# Minibinder edits against a putative TetR-family regulator

The target is a putative TetR-family transcriptional regulator from Actinomycetes.

Target sequence: MGRWTPNARGRLETAALELYDEHGYDQVTVTQIAECAGLTERTYFRHFADKREVLFGGSQLLHDHLVQRVTDAPPSAAPWAAVTAALSTAGDVFPADRESSRQRQRVITAHPGLLERELIKLASLSEALADALQRRGVPARTARLTADTAIAVFKAAFARWLETPEQPDFATLVREASEEQRAVVGG

Starting binder: MNLSRYTPAERLLVLFAIYTDPEQSEDPIRQAEKLGMTGEEARAFLERARREYPRRPPRRFHF

Folding the sequences together gives this model.
Amino acid sequence: MGRWTPNARGRLETAALELYDEHGYDQVTVTQIAECAGLTERTYFRHFADKREVLFGGSQLLHDHLVQRVTDAPPSAAPWAAVTAALSTAGDVFPADRESSRQRQRVITAHPGLLERELIKLASLSEALADALQRRGVPARTARLTADTAIAVFKAAFARWLETPEQPDFATLVREASEEQRAVVGG
Amino acid sequence: MNLSRYTPAERLLVLFAIYTDPEQSEDPIRQAEKLGMTGEEARAFLERARREYPRRPPRRFHF
């Protein structure tokens, strides 16, 4: 038989997203998500620690991906070049269709607890990027500033990427946002 | 996607159409039957769902 996309995890993620978007985060139970996916509550908790975490599996993939890209950047790359090259690859771990990402953002921004979790994840990503830069020999203050600026660029590019399916690929939007950031700083 | 237009059995079958899990021993037709579809209806619906909803690649982190 042909290539498969096996994923009980994916069924749970999509089921949760659809139910949260349709009914509101607070109105949906893990049991309902599992049943929608043709699975059990026990199977859900095998994949996710709690009701929130089903929305944040992609955040961990992005985190690990970007840290790896900065770590593997050419030894001679300047800090900003290393981090923007890494950011330019972030689209590789996004869902294939942008509508799933829009749906996720709707759910997250509608609920303060989820938004807090998202912001904490972005702050943790910034710390991880700064750590990766420091391991490359970048002084701590420069690494922190570079990483925080990288998160600002990422957020701007991601907001644009979500606007319409006609937007350029994510790498293009990162380059554009990076150029805009340079203009803001007076460069 | 908008799954709210579907019954519970139909939603389950759409998710199976999109996310095939060859390591699962689950039978989506039997599961749909527990939710009120006949086997014939479930098979027909699953086939239509496979045409309407392309298989999604797994989230990949290998490059």

All structures and binding outcomes here are computed predictions, not measurements.

## 1. H62N

With H62N, the modelled interface improves. The starting design cannot be placed reliably on the target, whereas this candidate can. Asn62, in the binder's C-terminal tail, only grazes target Leu55 and Arg104, too little to explain the gain. The edit is carried forward.

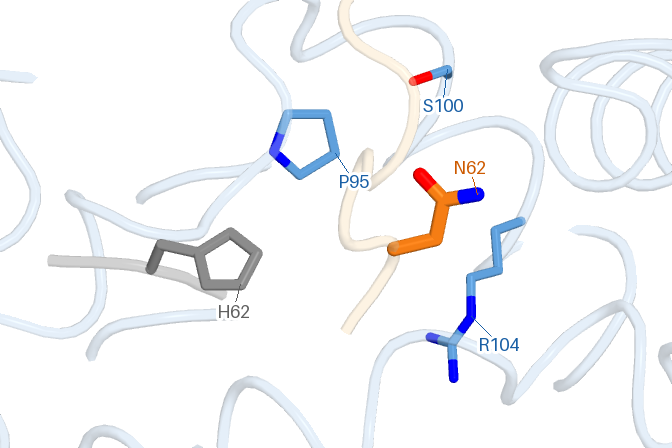
H62N near target Pro95, Ser100 and Arg104, with the old binder laid onto the new pose, the old side chain gray, the new one orange and target residues blue. Here and below, any dashes link polar atoms that lie close in one sampled model; the text follows the consensus of the predictions, so the two can differ.

## 2. N2Y + F16L + P58A + N62D

This combination is expected to hurt and is dropped. In the best design so far, Phe16 in the binder's first helix rests against target Arg11, and tail residue Pro58 against target Asn7. Smaller side chains may cover these less well, but the candidate's placement is too uncertain to tell.

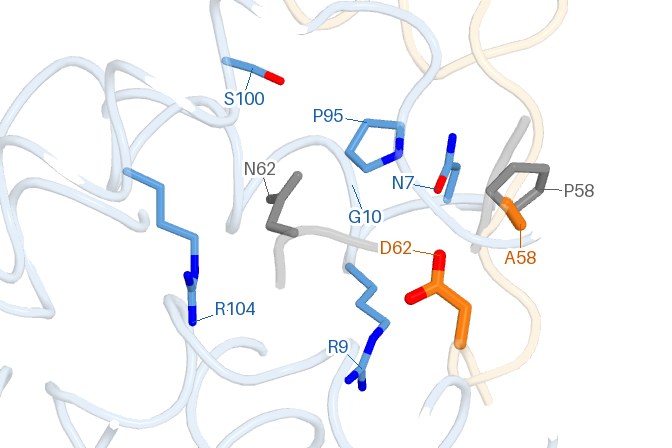
N62D and P58A laid onto the earlier pose, near target Asn7, Arg9, Pro95 and Arg104.

## 3. E26K + F61E + N62V

The modelled interface deteriorates under these edits, leaving no dependable pose. Binder loop residue Glu26 had formed a salt bridge with target Arg11, which lysine would plausibly repel. F61E also puts a charge where the binder brushed target Val93 and Phe94. Either could contribute, as could N62V.

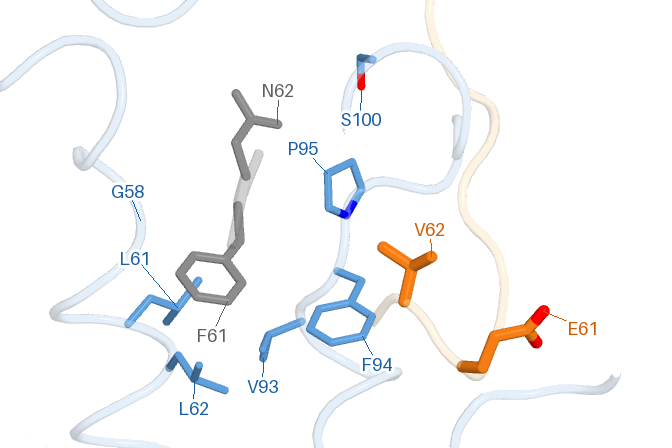
F61E and N62V laid onto the earlier pose, near target Leu61, Val93, Phe94 and Pro95.

## 4. Y19D + S25T

Together, Y19D + S25T are expected to hurt greatly. Tyr19, in the binder's first helix, lay against target Asn7, Gly10, Arg11 and Thr14, hydrogen-bonding to Asn7 and Thr14. Ser25 had no lasting contact, so losing the ring is the likelier cause, though the candidate has no reliable placement to confirm it.

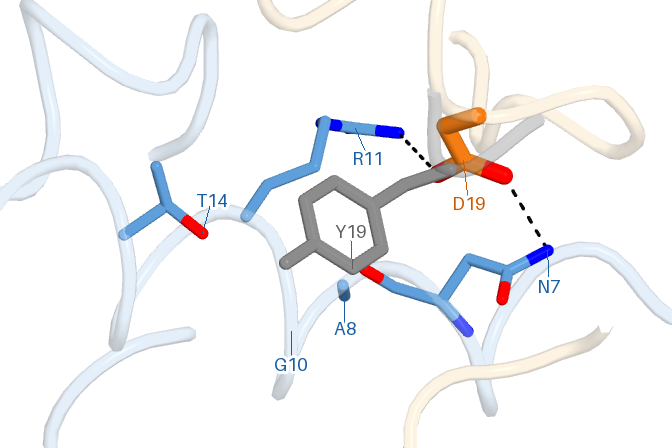
Y19D with target Asn7, Gly10, Arg11 and Thr14.

## 5. M1L + L12F + F16N

Here the modelled interface deteriorates sharply, and the pose becomes uncertain. Binder Met1 had contacted target Thr14 and Gln103, while Leu12 and Phe16 in the first helix met target Gly38 and Arg11. Extra bulk at 12 or a small polar group at 16 may spoil that helix's fit.

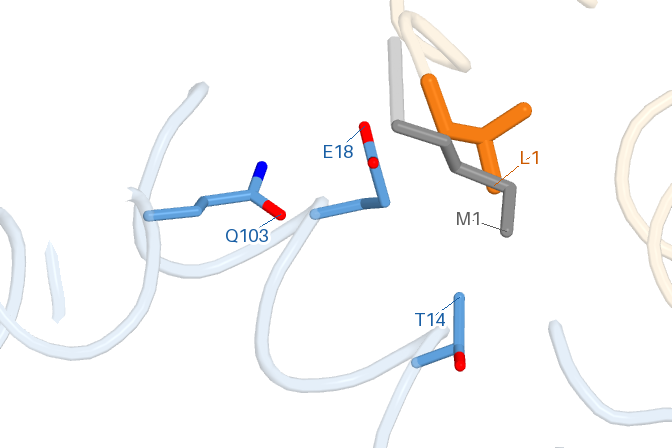
M1L with target Thr14, Glu18 and Gln103.

## 6. M1V + L35R + R56K + F61V

These edits are expected to help, and all are kept. In the binder's second helix, Arg35 hydrogen-bonds to the backbone of target Glu35, which leucine's side chain cannot do, and Gln31 gains a bond to the backbone of target Gly38. In the tail, Val61 nestles against target Gly58 and Leu61, where phenylalanine made only glancing contact.

There are losses too: binder Val1 only skims the target, Ser4 leaves target Glu22, and Lys56 lacks arginine's salt bridge to target Asp97. No single edit can be credited.

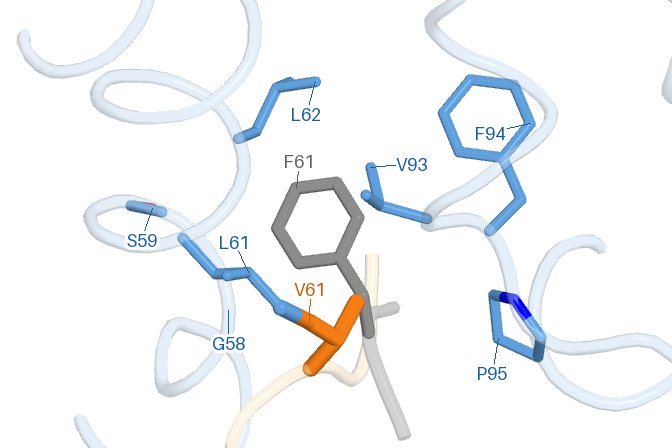
F61V with target Gly58, Leu61, Val93 and Phe94.

## 7. E23V + R35Q + P58Q + R60S

This set is expected to hurt and is discarded. Binder positions 23, 58 and 60 made little or no contact, while Arg35 reached the backbone of target Glu35. The shorter glutamine may miss that bond, but without a trustworthy pose this remains a guess.

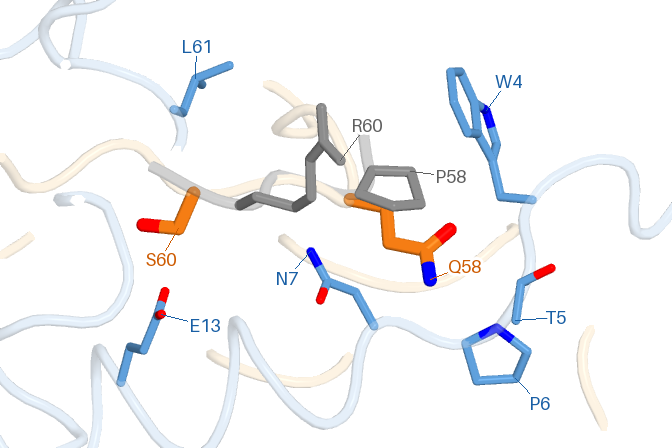
R60S and P58Q laid onto the earlier pose, near target Trp4, Asn7 and Leu61.

## 8. L3M + T20S + R59Y

The modelled interface is essentially unchanged. Binder Met3 keeps leucine's packing and backbone hydrogen bond with target Glu18. Ser20 now meets target Trp4 and Tyr59 meets target Glu13, but binder Glu26 loses its salt bridge to target Arg11. Gains and losses may cancel, and the edits are not kept.

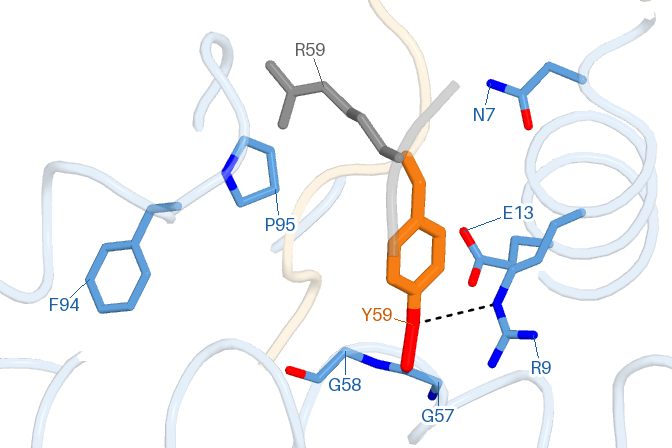
R59Y with target Arg9, Glu13, Gly57 and Gly58.

## 9. L3V

On its own, L3V is expected to hurt. Valine, in the binder's N-terminal loop, still touches target Glu18, but the backbone hydrogen bond disappears. A short, β-branched side chain probably sits less well against this target helix than leucine or methionine. Leu3 stays.

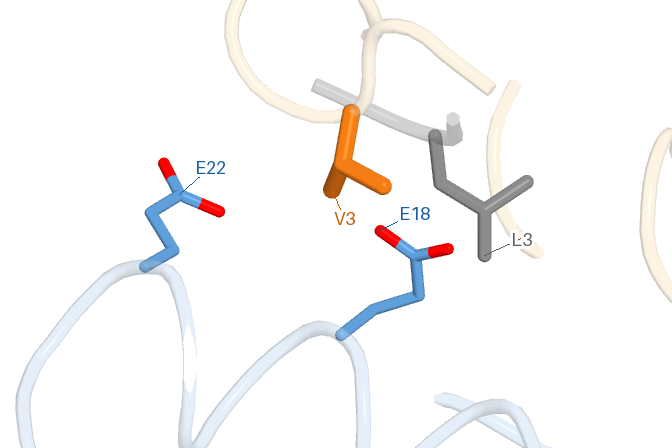
L3V with target Glu18 and Glu22.

## 10. V1G + F16E + Y19H + F63W

Under these edits the modelled interface deteriorates severely, and the binder has no credible placement. Binder Phe16 and Tyr19 had both rested on target Arg11, and terminal Phe63 among target Leu62, Phe94, Phe154 and Phe158. Tryptophan may crowd that hydrophobic site, and glutamate removes the ring at 16, but the effects cannot be separated.

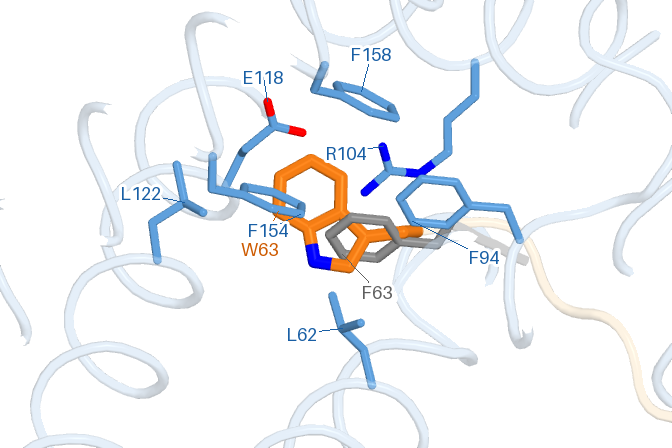
F63W with target Leu62, Phe94, Phe154 and Phe158.

## 11. E23L

E23L is expected to make little difference. Neither glutamate nor leucine holds a contact with the target from this binder loop, so the added hydrophobic surface apparently goes unused. Glu23 stays.

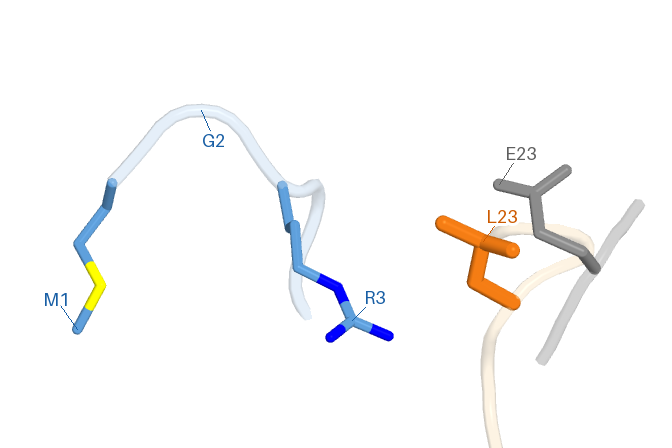
E23L with target Met1, Gly2 and Arg3.

## 12. D21P

The modelled interface improves with D21P, which is carried forward. Asp21, just past the binder's first helix, only brushed target Gly2, whereas proline lies against target Trp4, as binder Gln24 now does. Binder Tyr19 gains a hydrogen bond to the backbone of target Gly10, though the bridge from Glu26 to target Arg11 is lost. Proline's ring suits an aromatic partner and may also stiffen the loop.

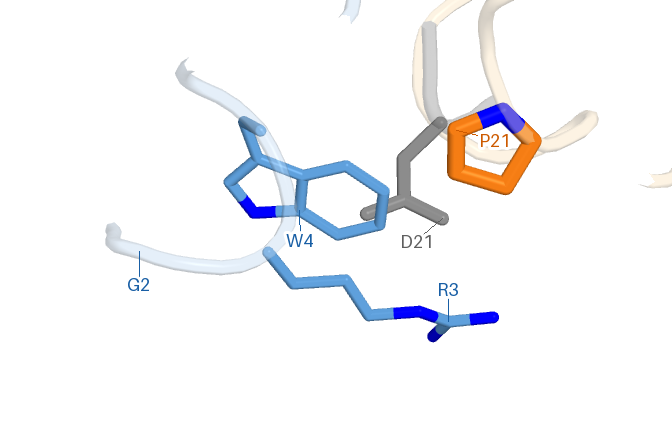
D21P with target Gly2, Arg3 and Trp4.

## 13. L12V + Y19H

This pair is expected to hurt badly and is dropped. Yet binder Val12 still meets target Gly38, and His19 keeps tyrosine's contacts while adding hydrogen bonding to target Asn7. Binder Leu15 gains target Ala37, and Pro21 comes away from target Trp4. These modest shifts do not explain so large a decline.

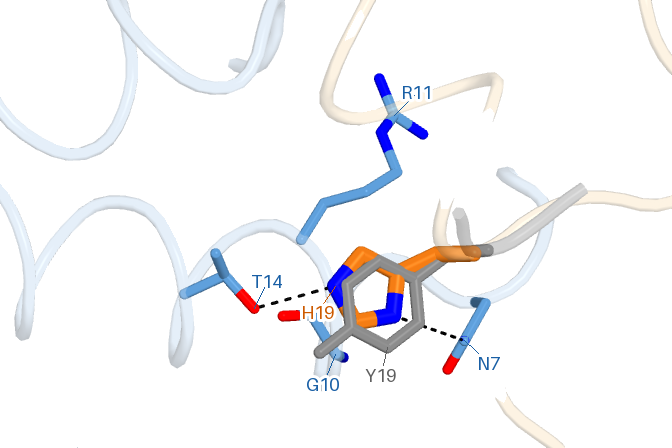
Y19H with target Asn7, Gly10, Arg11 and Thr14.

## 14. N2K + Y19H + T20E

With this combination the modelled interface improves, and it becomes the best design so far. Binder Thr20 only skimmed target Asn7 and Arg11. Glu20 forms a salt bridge with that arginine, hydrogen-bonds to the backbone of Asn7 and lies along target Pro6 and Asn7. Its length and charge plausibly suit the site, although it is not tested alone.

Binder His19 hydrogen-bonds to target Asn7, Gly10 and Thr14, so histidine is acceptable in this setting, while Lys2 just grazes target Glu18. Elsewhere, binder Lys56 pairs with target Asp97 and Leu15 reaches target Ala37, as Leu12 and Gln24 lose their packing.

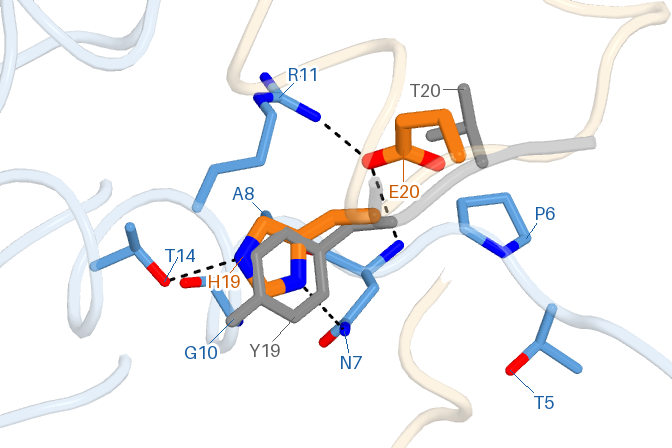
Y19H and T20E with target Pro6, Asn7, Gly10, Arg11 and Thr14.

## 15. R59N

R59N leaves the modelled interface about level and is not kept. Both side chains make only light contact, around target Leu61. Neighbouring binder Arg60 picks up target Asp92, Val93 and Phe94, suggesting that the tail can rearrange without net benefit.

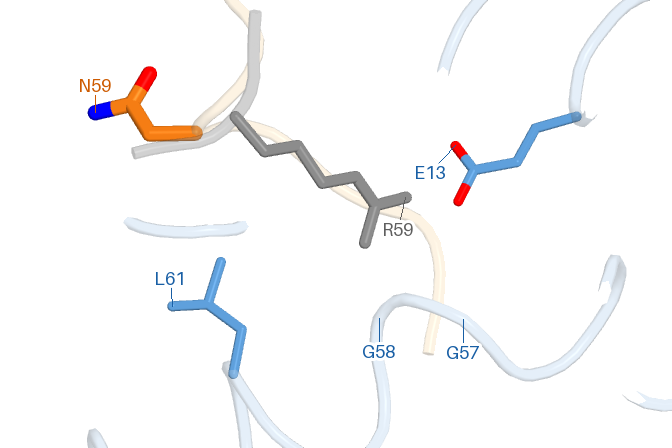
R59N with target Glu13, Gly57, Gly58 and Leu61.

## 16. L3F + R11Q

L3F + R11Q is expected to help, and both edits are kept. Binder Phe3 gives up the backbone hydrogen bond to target Glu18 but spans both Glu18 and Cys36, so that bond appears dispensable here. In the binder's first helix, Gln11 loses arginine's salt bridge to target Glu22 and most of its contact with Cys36.

Binder Lys2 takes over the salt bridge and Ser4 hydrogen-bonds to the same glutamate, while Val1 leaves target Glu18. The N-terminal loop seems to fill the role the arginine vacates, though neither edit is isolated.

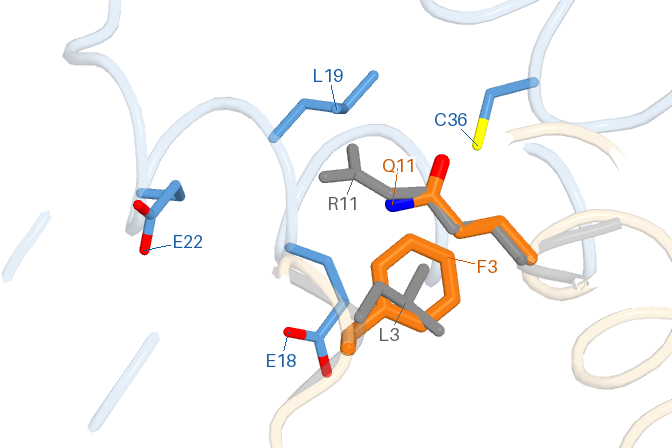
L3F and R11Q with target Glu18, Leu19, Glu22 and Cys36.

## The final design and what the target favors

Candidate 16 is the best overall, with a confidently modelled interface far better than the start. It carries M1V + N2K + L3F + R11Q + Y19H + T20E + D21P + L35R + R56K + F61V + H62N.

Final binder: VKFSRYTPAEQLLVLFAIHEPPEQSEDPIRQAEKRGMTGEEARAFLERARREYPRKPPRRVNF

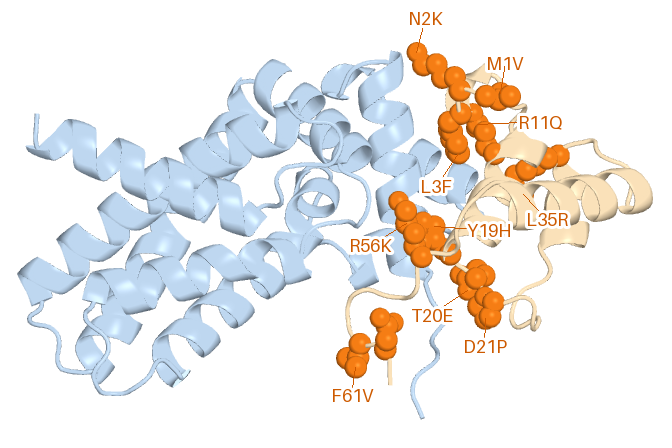
The final complex, with the target pale blue, the binder pale orange and side chains that differ from the start as orange spheres.

The predictions favor a binder centred on the target stretch from Pro6 to Ala15. Binder position 19 suits a hydrogen-bonding ring, histidine or tyrosine, against target Asn7, Gly10 and Thr14. Target Arg11 is best met by acidic Glu20 and Glu26 and hydrophobic Leu15 and Phe16, with Leu15 also covering target Ala15, Cys36 and Ala37. Proline is favored at binder position 21.

Around this core, the predictions favor a large hydrophobic side chain at binder position 3 against target Glu18 and Cys36, with Lys2 and Ser4 addressing target Glu22. Long hydrogen-bond donors at 31 and 35 reach the backbone of target Gly38 and Glu35. In the binder's tail, Lys56 pairs with target Asp97 and Pro58 rests on target Asn7, while Asn62 is preferred to histidine for unclear reasons.

The clearest edit to avoid is valine at binder position 3. Replacing Leu12 or Phe16, or placing aspartate at 19 or lysine at 26, is also expected to hurt, though that evidence comes only from combined edits. The substitutions tried at 23 and 59 offer no predicted gain.